Engineer: The target is an R13L1/DRL21-like LRR repeat region domain-containing protein from Stephania, possibly just one domain of it, and the binder is a nanobody.

Target sequence: MLKSLEIEHFTNLTELPEWIGNLASLEELEIWRCENLTHLPSKEHMQRLIFLKQLCIEDCPRLEERCRRDGPEWPKISHIHI

Starting nanobody: QVQLVESGGGLVQAGGSLRLSCAASGSLFSVVRMGWYRQAPGKQRELVAAIFNDGVAMYADSVKGRFTISRDNAKNTVYLQMNSLKPGDTAVYYCNLLKSEGDINEHYWGQGTQVTVSS

Here is the predicted structure of the unmutated complex.
């Protein structure tokens, strides 16, 4: 029953794997130093992480830009803050 | 555009059971999931259980094995069967509906129903 996942220093990774959405108990997802990462799992998979309350994205410049409120990844995470 | 009406709360002795109902009406296409949250005095609201459109149900660890969420699609109603209730389950229970259409995700909430479990 995994509650915390940390993804760090995957310089060639461009997309997070969709199986992250199968981690139904996940409460924290931290993504660090993934410079080429541009995509979170699909909106459907992200919506399955119903216990997720902390999403931390640091030193991931491409993903951080795409996750801004006006960015293409925002629809995948806008449901998390209630 | 969505209204949620909860019922079924009340006062019950520890070890007892209650069944909550939440009837949804209004614009119900693009619903992703419905579920139950609870909030005890002085605490943050927490997810208790949810059921997705494909029938998959998910539960907080604290209620697994004791609570069962179910859905009647004909009535647009979800139920929370709460068995083996403990004083720690005392809270206001809120029905929640997540609607997702294009880039827009919206939560809808009921007014809440009080559940009180006495020892």
């Amino acid at each position: 029953m995994l509650k915390s996942l940390e993804i760090e220093h995957f310089t060639n990774l461009t997309e997070l794997p969709e199986w992250i959405g199968n981690l139904a108990s996940l409460e924290e997802l931290e993504i660090w130093r993934c410079e080429n990462l541009t995509h979170l799992p699909s909106k459907e998979h992200m919506q399955r992480l119903i216990f997720l309350k902390q999403l931390c994205i640091e030193d991931c410049p491409r993903l951080e830009e795409r996750c801004r409120r006006d960015g293409p990844e925002w629809p995948k995470i806008s449901h998390i803050h209630i | 555009q969505v209204q949620l009406v909860e019922s079924g709360g009340g006062l019950v002795q520890a070890g007892g059971s209650l069944r909550l109902s939440c009837a949804a009406s209004g614009s119900l296409f693009s619903v992703v999931r419905m579920g139950w949250y609870r909030q005890a005095p002085g605490k943050q609201r927490e997810l208790v259980a949810a059921i997705f459109n494909d029938g998959v149900a998910m539960y907080a660890d604290s209620v697994k094995g004791r609570f069962t969420i179910s859905r009647d699609n004909a009535k647009n109603t979800v139920y929370l069967q709460m068995n083996s209730l403990k004083p720690g389950d005392t809270a206001v229970y809120y029905c929640n509906l997540l609607k997702s259409e294009g880039d827009i995700n919206e939560h809808y909430w009921g007014q809440g129903t009080q559940v009180t479990v006495s020892s």

Where is the site?

Analyst: It spans the target's helical residues Lys43, Gln47, Arg48 and Pro75, and its loop residues Lys3, Ala24, Ile50, Phe51, Ser78, His79 and Ile82. Numbering runs sequentially along each chain, without an antibody scheme. Every structure and outcome here is a computational prediction, and nothing is measured. Each candidate carries substitutions in the nanobody and is compared with the parent, the best design so far.

Engineer: What happens with Ser30Gly, Met58Phe and Leu98Phe?

Analyst: The candidate is inferior by the score. In the parent, Met58 in CDR2 rests against target Ala24 and Ile50, Leu98 in CDR3 meets target His79, and Ser30 in CDR1 has no lasting contact. Rigid rings may fit poorly, but the new binding mode is uncertain and no single substitution can be blamed.

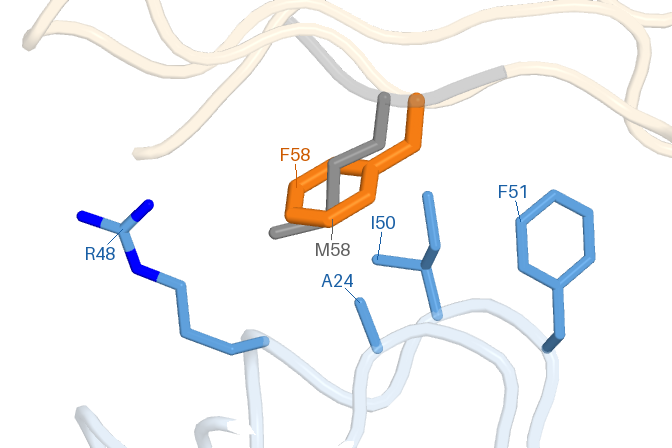
Met58Phe near target Ala24, Arg48, Ile50 and Phe51, with the old side chain gray, the new one orange and target residues blue. Throughout, dashed lines are the polar contacts of just the one model drawn; a bond that most other predictions lack is treated as absent in the text.

Engineer: And Asn105Thr, in CDR3?

Analyst: That is a predicted loss. Asn105 hydrogen-bonds to target Ser78 and the Pro75 backbone, and touches His79. The candidate cannot be placed reliably, but threonine is shorter and branched, so it plausibly fails to reach the same partners.

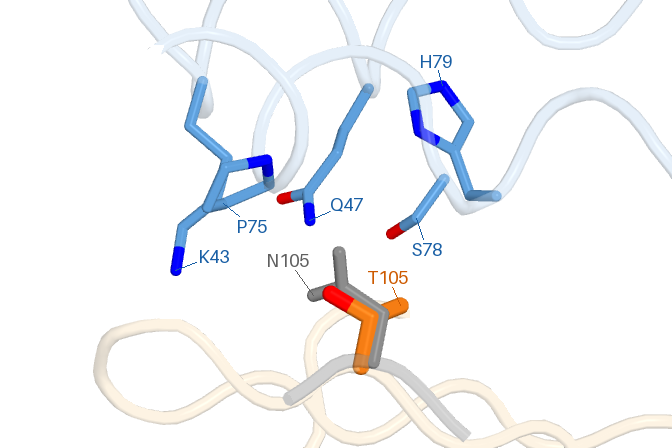
Asn105Thr with target Lys43, Gln47, Pro75, Ser78 and His79.

Engineer: What about Asn105Phe?

Analyst: It is strongly disfavored by the calculation, with no dependable docking. A phenyl ring cannot form the amide's hydrogen bonds and adds bulk. Both replacements suggest that this spot needs asparagine's particular polar geometry.

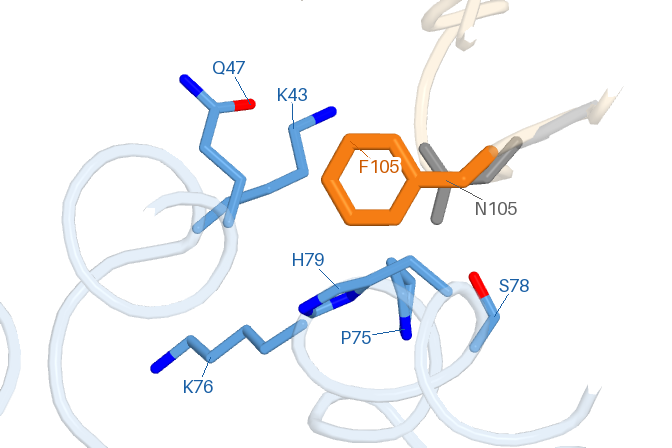
Asn105Phe with target Lys43, Gln47, Pro75, Lys76, Ser78 and His79.

Engineer: How do Phe52Val, Tyr59Arg and His107Trp fare?

Analyst: They bring a large predicted loss. In CDR2, Phe52 covers target Gln47, Arg48 and Ile50, while Tyr59 only grazes Phe51. His107 in CDR3 hydrogen-bonds to the target's His79 backbone. Valine offers less surface and tryptophan needs more room; either could matter, though the new arrangement is unresolved.

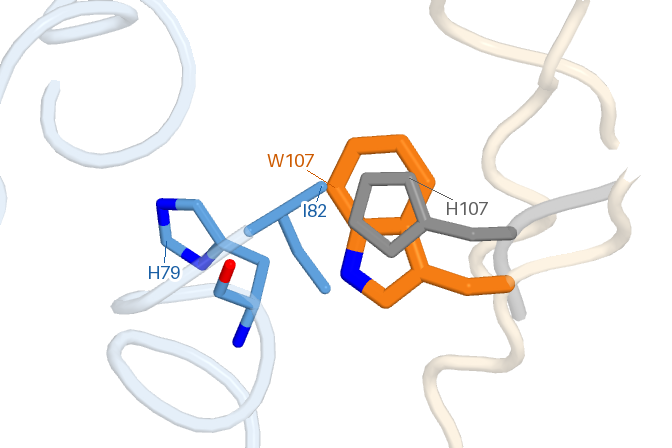
His107Trp beside target His79 and Ile82.

Engineer: Take Asp54Arg, Ser100Thr and Asp103Asn.

Analyst: Together they are expected to hurt badly. Asp54 in CDR2 forms a salt bridge with target Arg48. In CDR3, Ser100 hydrogen-bonds to target Lys43 and Gln47, and Asp103 lies against Pro75. Charge reversal facing Arg48 is a reasonable suspect, but it is not isolated, and no trustworthy complex emerges.

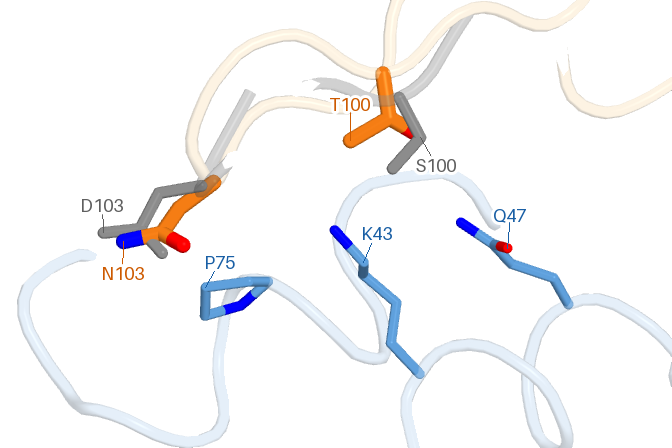
Asp103Asn and Ser100Thr laid onto the parent's pose, near target Lys43, Gln47 and Pro75.

Engineer: What do Met58Leu, Asp103Gly and His107Tyr do?

Analyst: The result is far inferior by the score. The original residues meet target Ala24 and Ile50, Pro75, and His79, respectively. Glycine removes a contacting side chain and may loosen CDR3, while the others reshape their contact surfaces. With the placement uncertain, their effects cannot be separated.

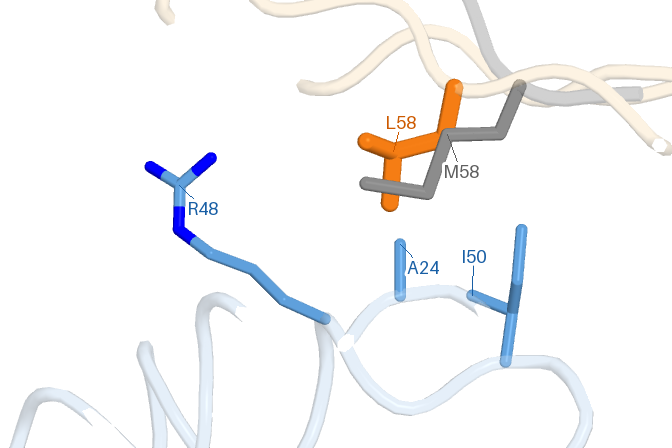
Met58Leu near target Ala24, Arg48 and Ile50.

Engineer: And Ala50Arg alone?

Analyst: The calculation heavily disfavors it. The nanobody's Ala50, in CDR2, just brushes the target's Ile50. The candidate has no reliable fit, possibly because a long, charged side chain finds no room beside that hydrophobic residue.

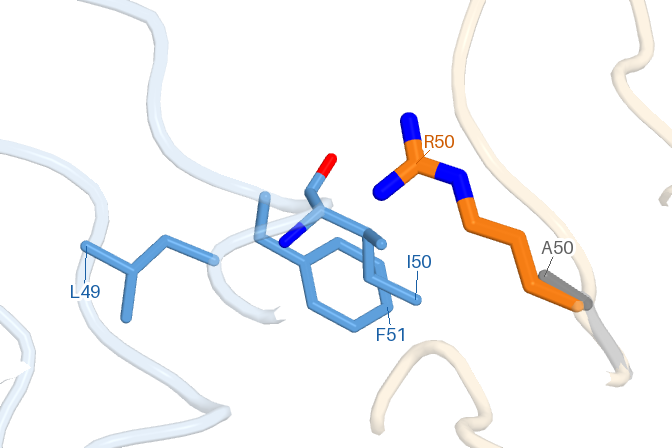
Ala50Arg laid onto the parent's pose, near target Leu49, Ile50 and Phe51.

Engineer: How about Arg33Lys, Leu98Val and His107Asn?

Analyst: The predicted loss is large. Arg33 in CDR1 hydrogen-bonds to the target's Gln47 backbone and leans on Ile50, while Leu98 and His107 engage target His79. Each replacement is smaller, so contacts may fall out of reach, but the model leaves the new geometry open.

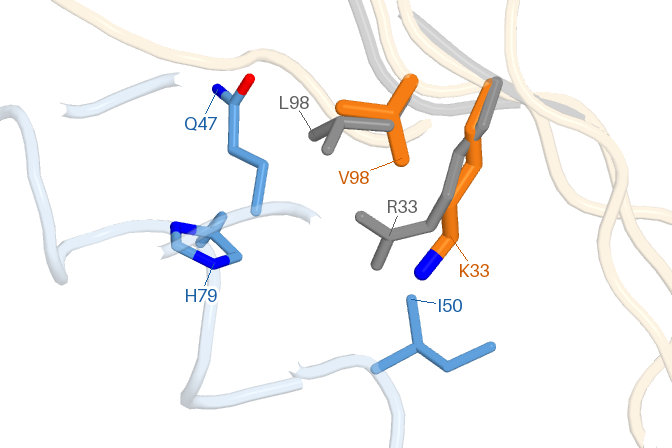
Arg33Lys and Leu98Val laid onto the parent's pose, near target Gln47, Ile50 and His79.

Engineer: What comes of Leu28Ile, Ser30Gly and Asn53Ser?

Analyst: They give a predicted gain, and this candidate becomes the parent. None of these CDR1 and CDR2 positions holds a persistent target contact before or after. Elsewhere, the nanobody's Asn105 gains a hydrogen bond to target Gln47. The loops may settle differently, though no one substitution can take the credit.

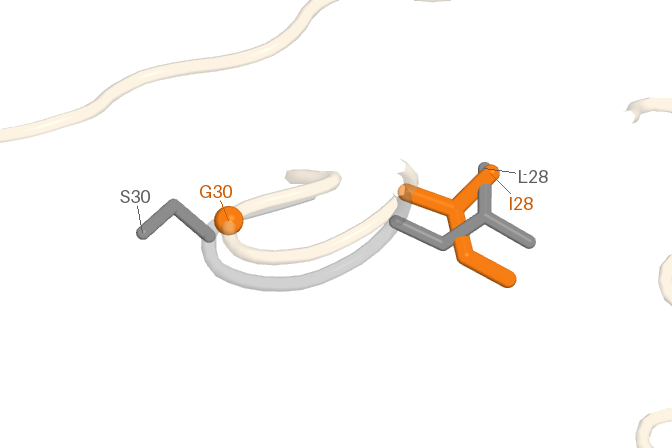
Leu28Ile and Ser30Gly, with no target residue close enough to draw.

Engineer: What does Leu98Tyr do on that parent?

Analyst: It is expected to hurt considerably. Leucine sits against target His79, whereas the tyrosine candidate has no well-defined binding mode. A larger ring with a polar tip may be too much for that space.

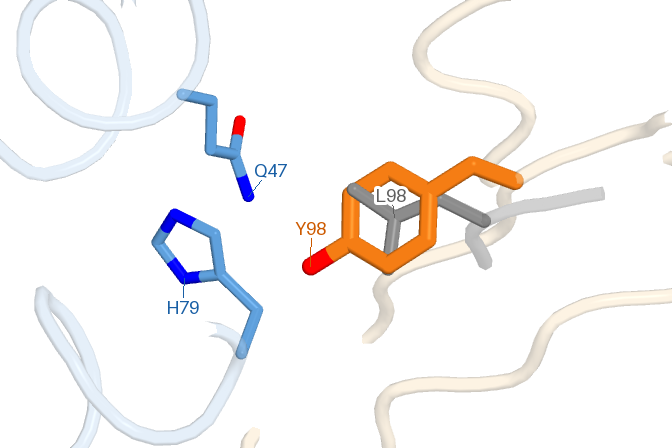
Leu98Tyr beside target Gln47 and His79.

Engineer: And Arg33Tyr?

Analyst: This one is superior by the score and is carried forward. Tyrosine gives up arginine's hydrogen bond to the target's Gln47 backbone but keeps the contact with Ile50. An uncharged aromatic face may suit that hydrophobic side chain well enough to outweigh the lost bond.

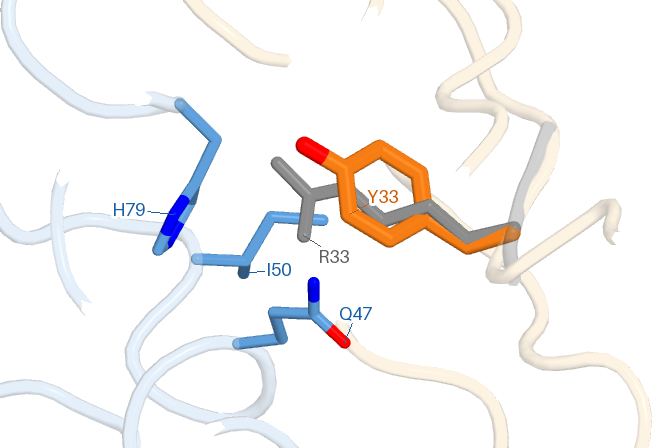
Arg33Tyr with target Gln47, Ile50 and His79.

Engineer: Consider Tyr33Arg, Val56Tyr and Gly102Ala.

Analyst: The combination is strongly disfavored by the calculation, and its docking is unclear. It removes the ring from target Ile50 and enlarges Val56, a CDR2 residue that skims target Arg48. It also adds a methyl at Gly102 in CDR3, whose backbone hydrogen-bonds to target Lys43. Any of these could contribute.

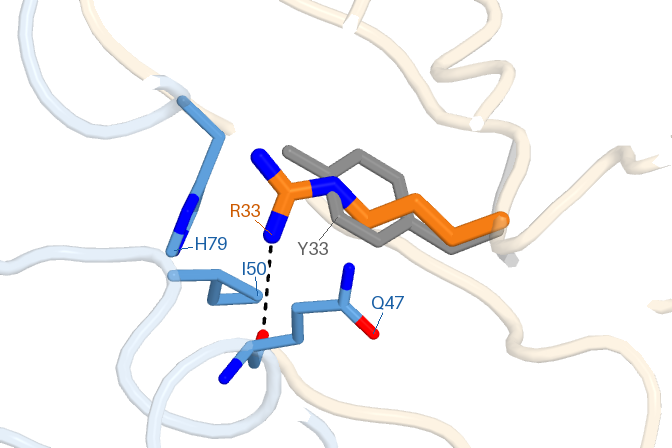
Tyr33Arg with target Gln47, Ile50 and His79.

Engineer: What about Val56Tyr by itself?

Analyst: It produces a large predicted loss. Tyrosine now presses against target Arg48, and the nanobody's Met58 gains contact with target Phe51. These added contacts do not explain the outcome, and they show that touching more of the target need not improve a design.

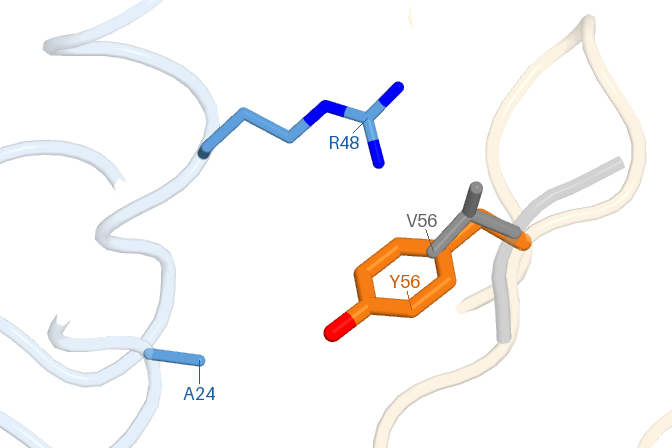
Val56Tyr near target Ala24 and Arg48.

Engineer: How do Phe52Leu, Asp103Tyr and His107Asn compare?

Analyst: They are much inferior by the score. Phe52 loses the ring that covers target Gln47, Arg48 and Ile50, and Asp103 becomes bulky beside target Pro75. His107, which in this parent touches target Ile82 as well as bonding to His79, shrinks. Without a credible complex, the cause stays unassigned.

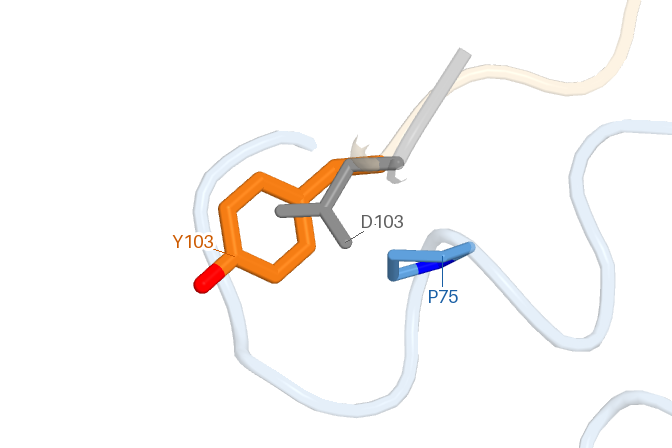
Asp103Tyr beside target Pro75.

Engineer: And Phe52Asp, Met58Tyr and Ser100Asp?

Analyst: The set is expected to hurt greatly. Phe52 and Met58 both contact target Ile50, and Ser100 hydrogen-bonds to target Lys43. Aspartates might seem suited to this basic site, but one replaces a hydrophobic contact with a charge. That is only a possible cause, since the orientation is undetermined.

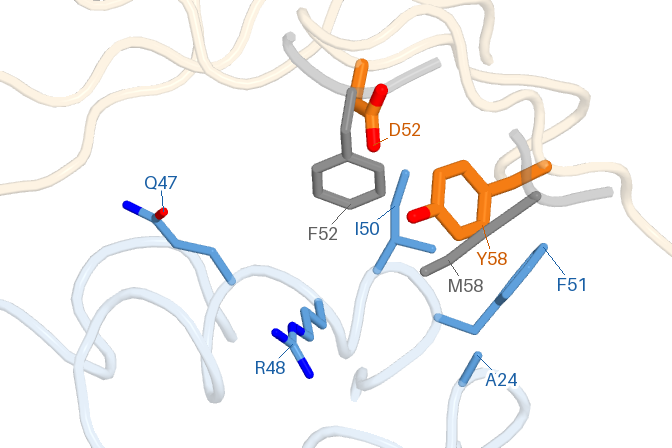
Met58Tyr and Phe52Asp near target Ala24, Gln47, Arg48, Ile50 and Phe51.

Engineer: What happens with Met58Arg?

Analyst: The calculation favors it, making it the new parent. Arginine keeps methionine's contacts with target Ala24 and Ile50, while the nanobody's Phe52 loses touch with target Gln47. The contacts do not account for the gain. Perhaps the flexible stem packs like methionine while the charged tip reaches water.

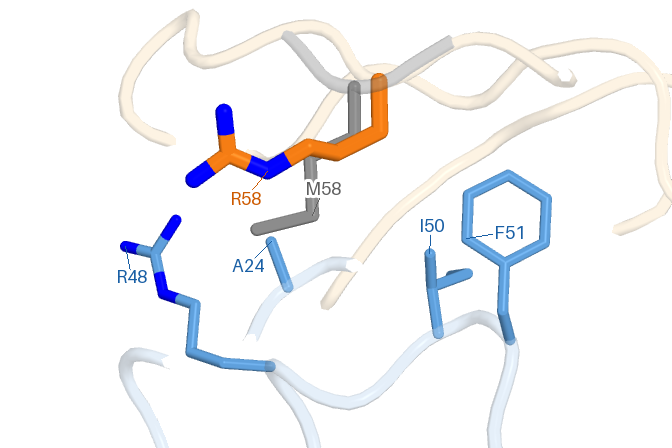
Met58Arg with target Ala24, Arg48, Ile50 and Phe51.

Engineer: And Asp54Asn?

Analyst: It is a predicted loss. The salt bridge to target Arg48 disappears, and asparagine finds no stable partner, although the nanobody's Ser100 regains a hydrogen bond to target Gln47. Since the shape hardly changes, the missing charge is the likely reason.

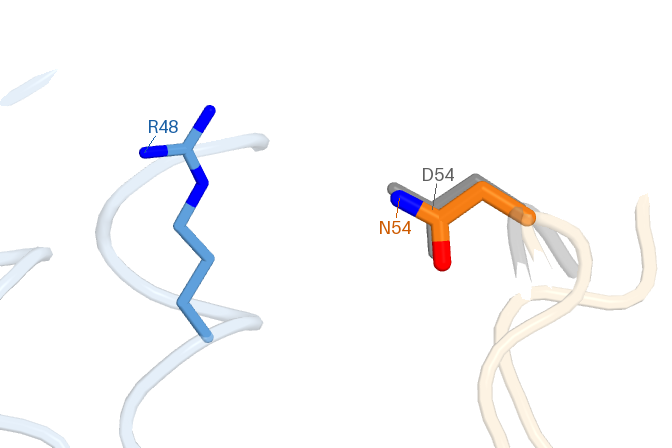
Asp54Asn beside target Arg48.

Engineer: What about Asp54Ser?

Analyst: It is inferior by the score. Serine makes no lasting contact in place of the bridge to target Arg48, and the framework's Ala60 loses its contact with target Phe51. Neither neutral polar residue appears able to stand in for the carboxylate.

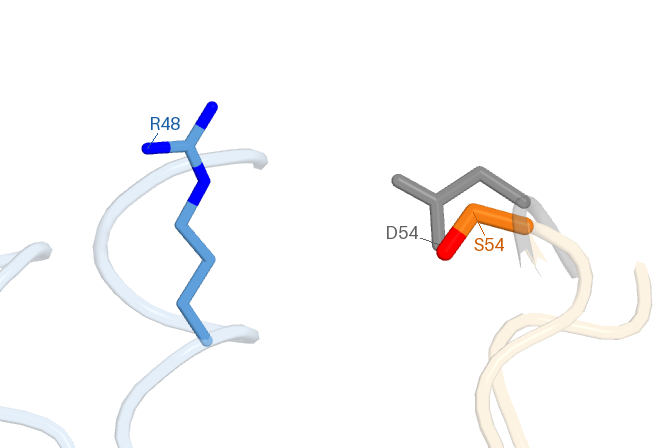
Asp54Ser beside target Arg48.

Engineer: Which design is best overall?

Analyst: The one carrying Leu28Ile, Ser30Gly, Arg33Tyr, Asn53Ser and Met58Arg. It is far superior to the start by the score, and its interface is predicted with confidence.

Its sequence: QVQLVESGGGLVQAGGSLRLSCAASGSIFGVVYMGWYRQAPGKQRELVAAIFSDGVARYADSVKGRFTISRDNAKNTVYLQMNSLKPGDTAVYYCNLLKSEGDINEHYWGQGTQVTVSS

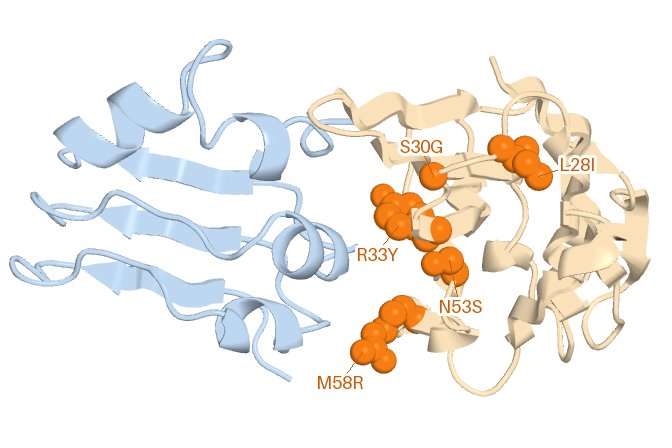
The final complex, with the target pale blue, the binder pale orange and side chains that differ from the start as orange spheres.

Engineer: So what does this target want from a binder?

Analyst: The predictions favor covering target Ile50 and Phe51 with nonpolar surface. Tyr33, Phe52, a small Ala50 and Arg58 surround Ile50, while framework Leu47 and Ala60 meet Phe51. They also favor acidic Asp54 opposite target Arg48. Framework Asp61 pairs similarly with target Lys3, though no candidate varies it.

In CDR3, the modelled interface relies on Asn105 bonding to target Gln47, Ser78 and the Pro75 backbone, and on a moderately sized Leu98 against Gln47 and His79. Ser100 and the Gly102 backbone engage target Lys43, Asp103 meets Pro75, and His107 meets His79 and Ile82, but these positions change only in combinations, so their needs are less certain.

The predictions argue against arginine at the nanobody's position 50, tyrosine at 56 or 98, threonine or phenylalanine at 105, and removing the negative charge at 54.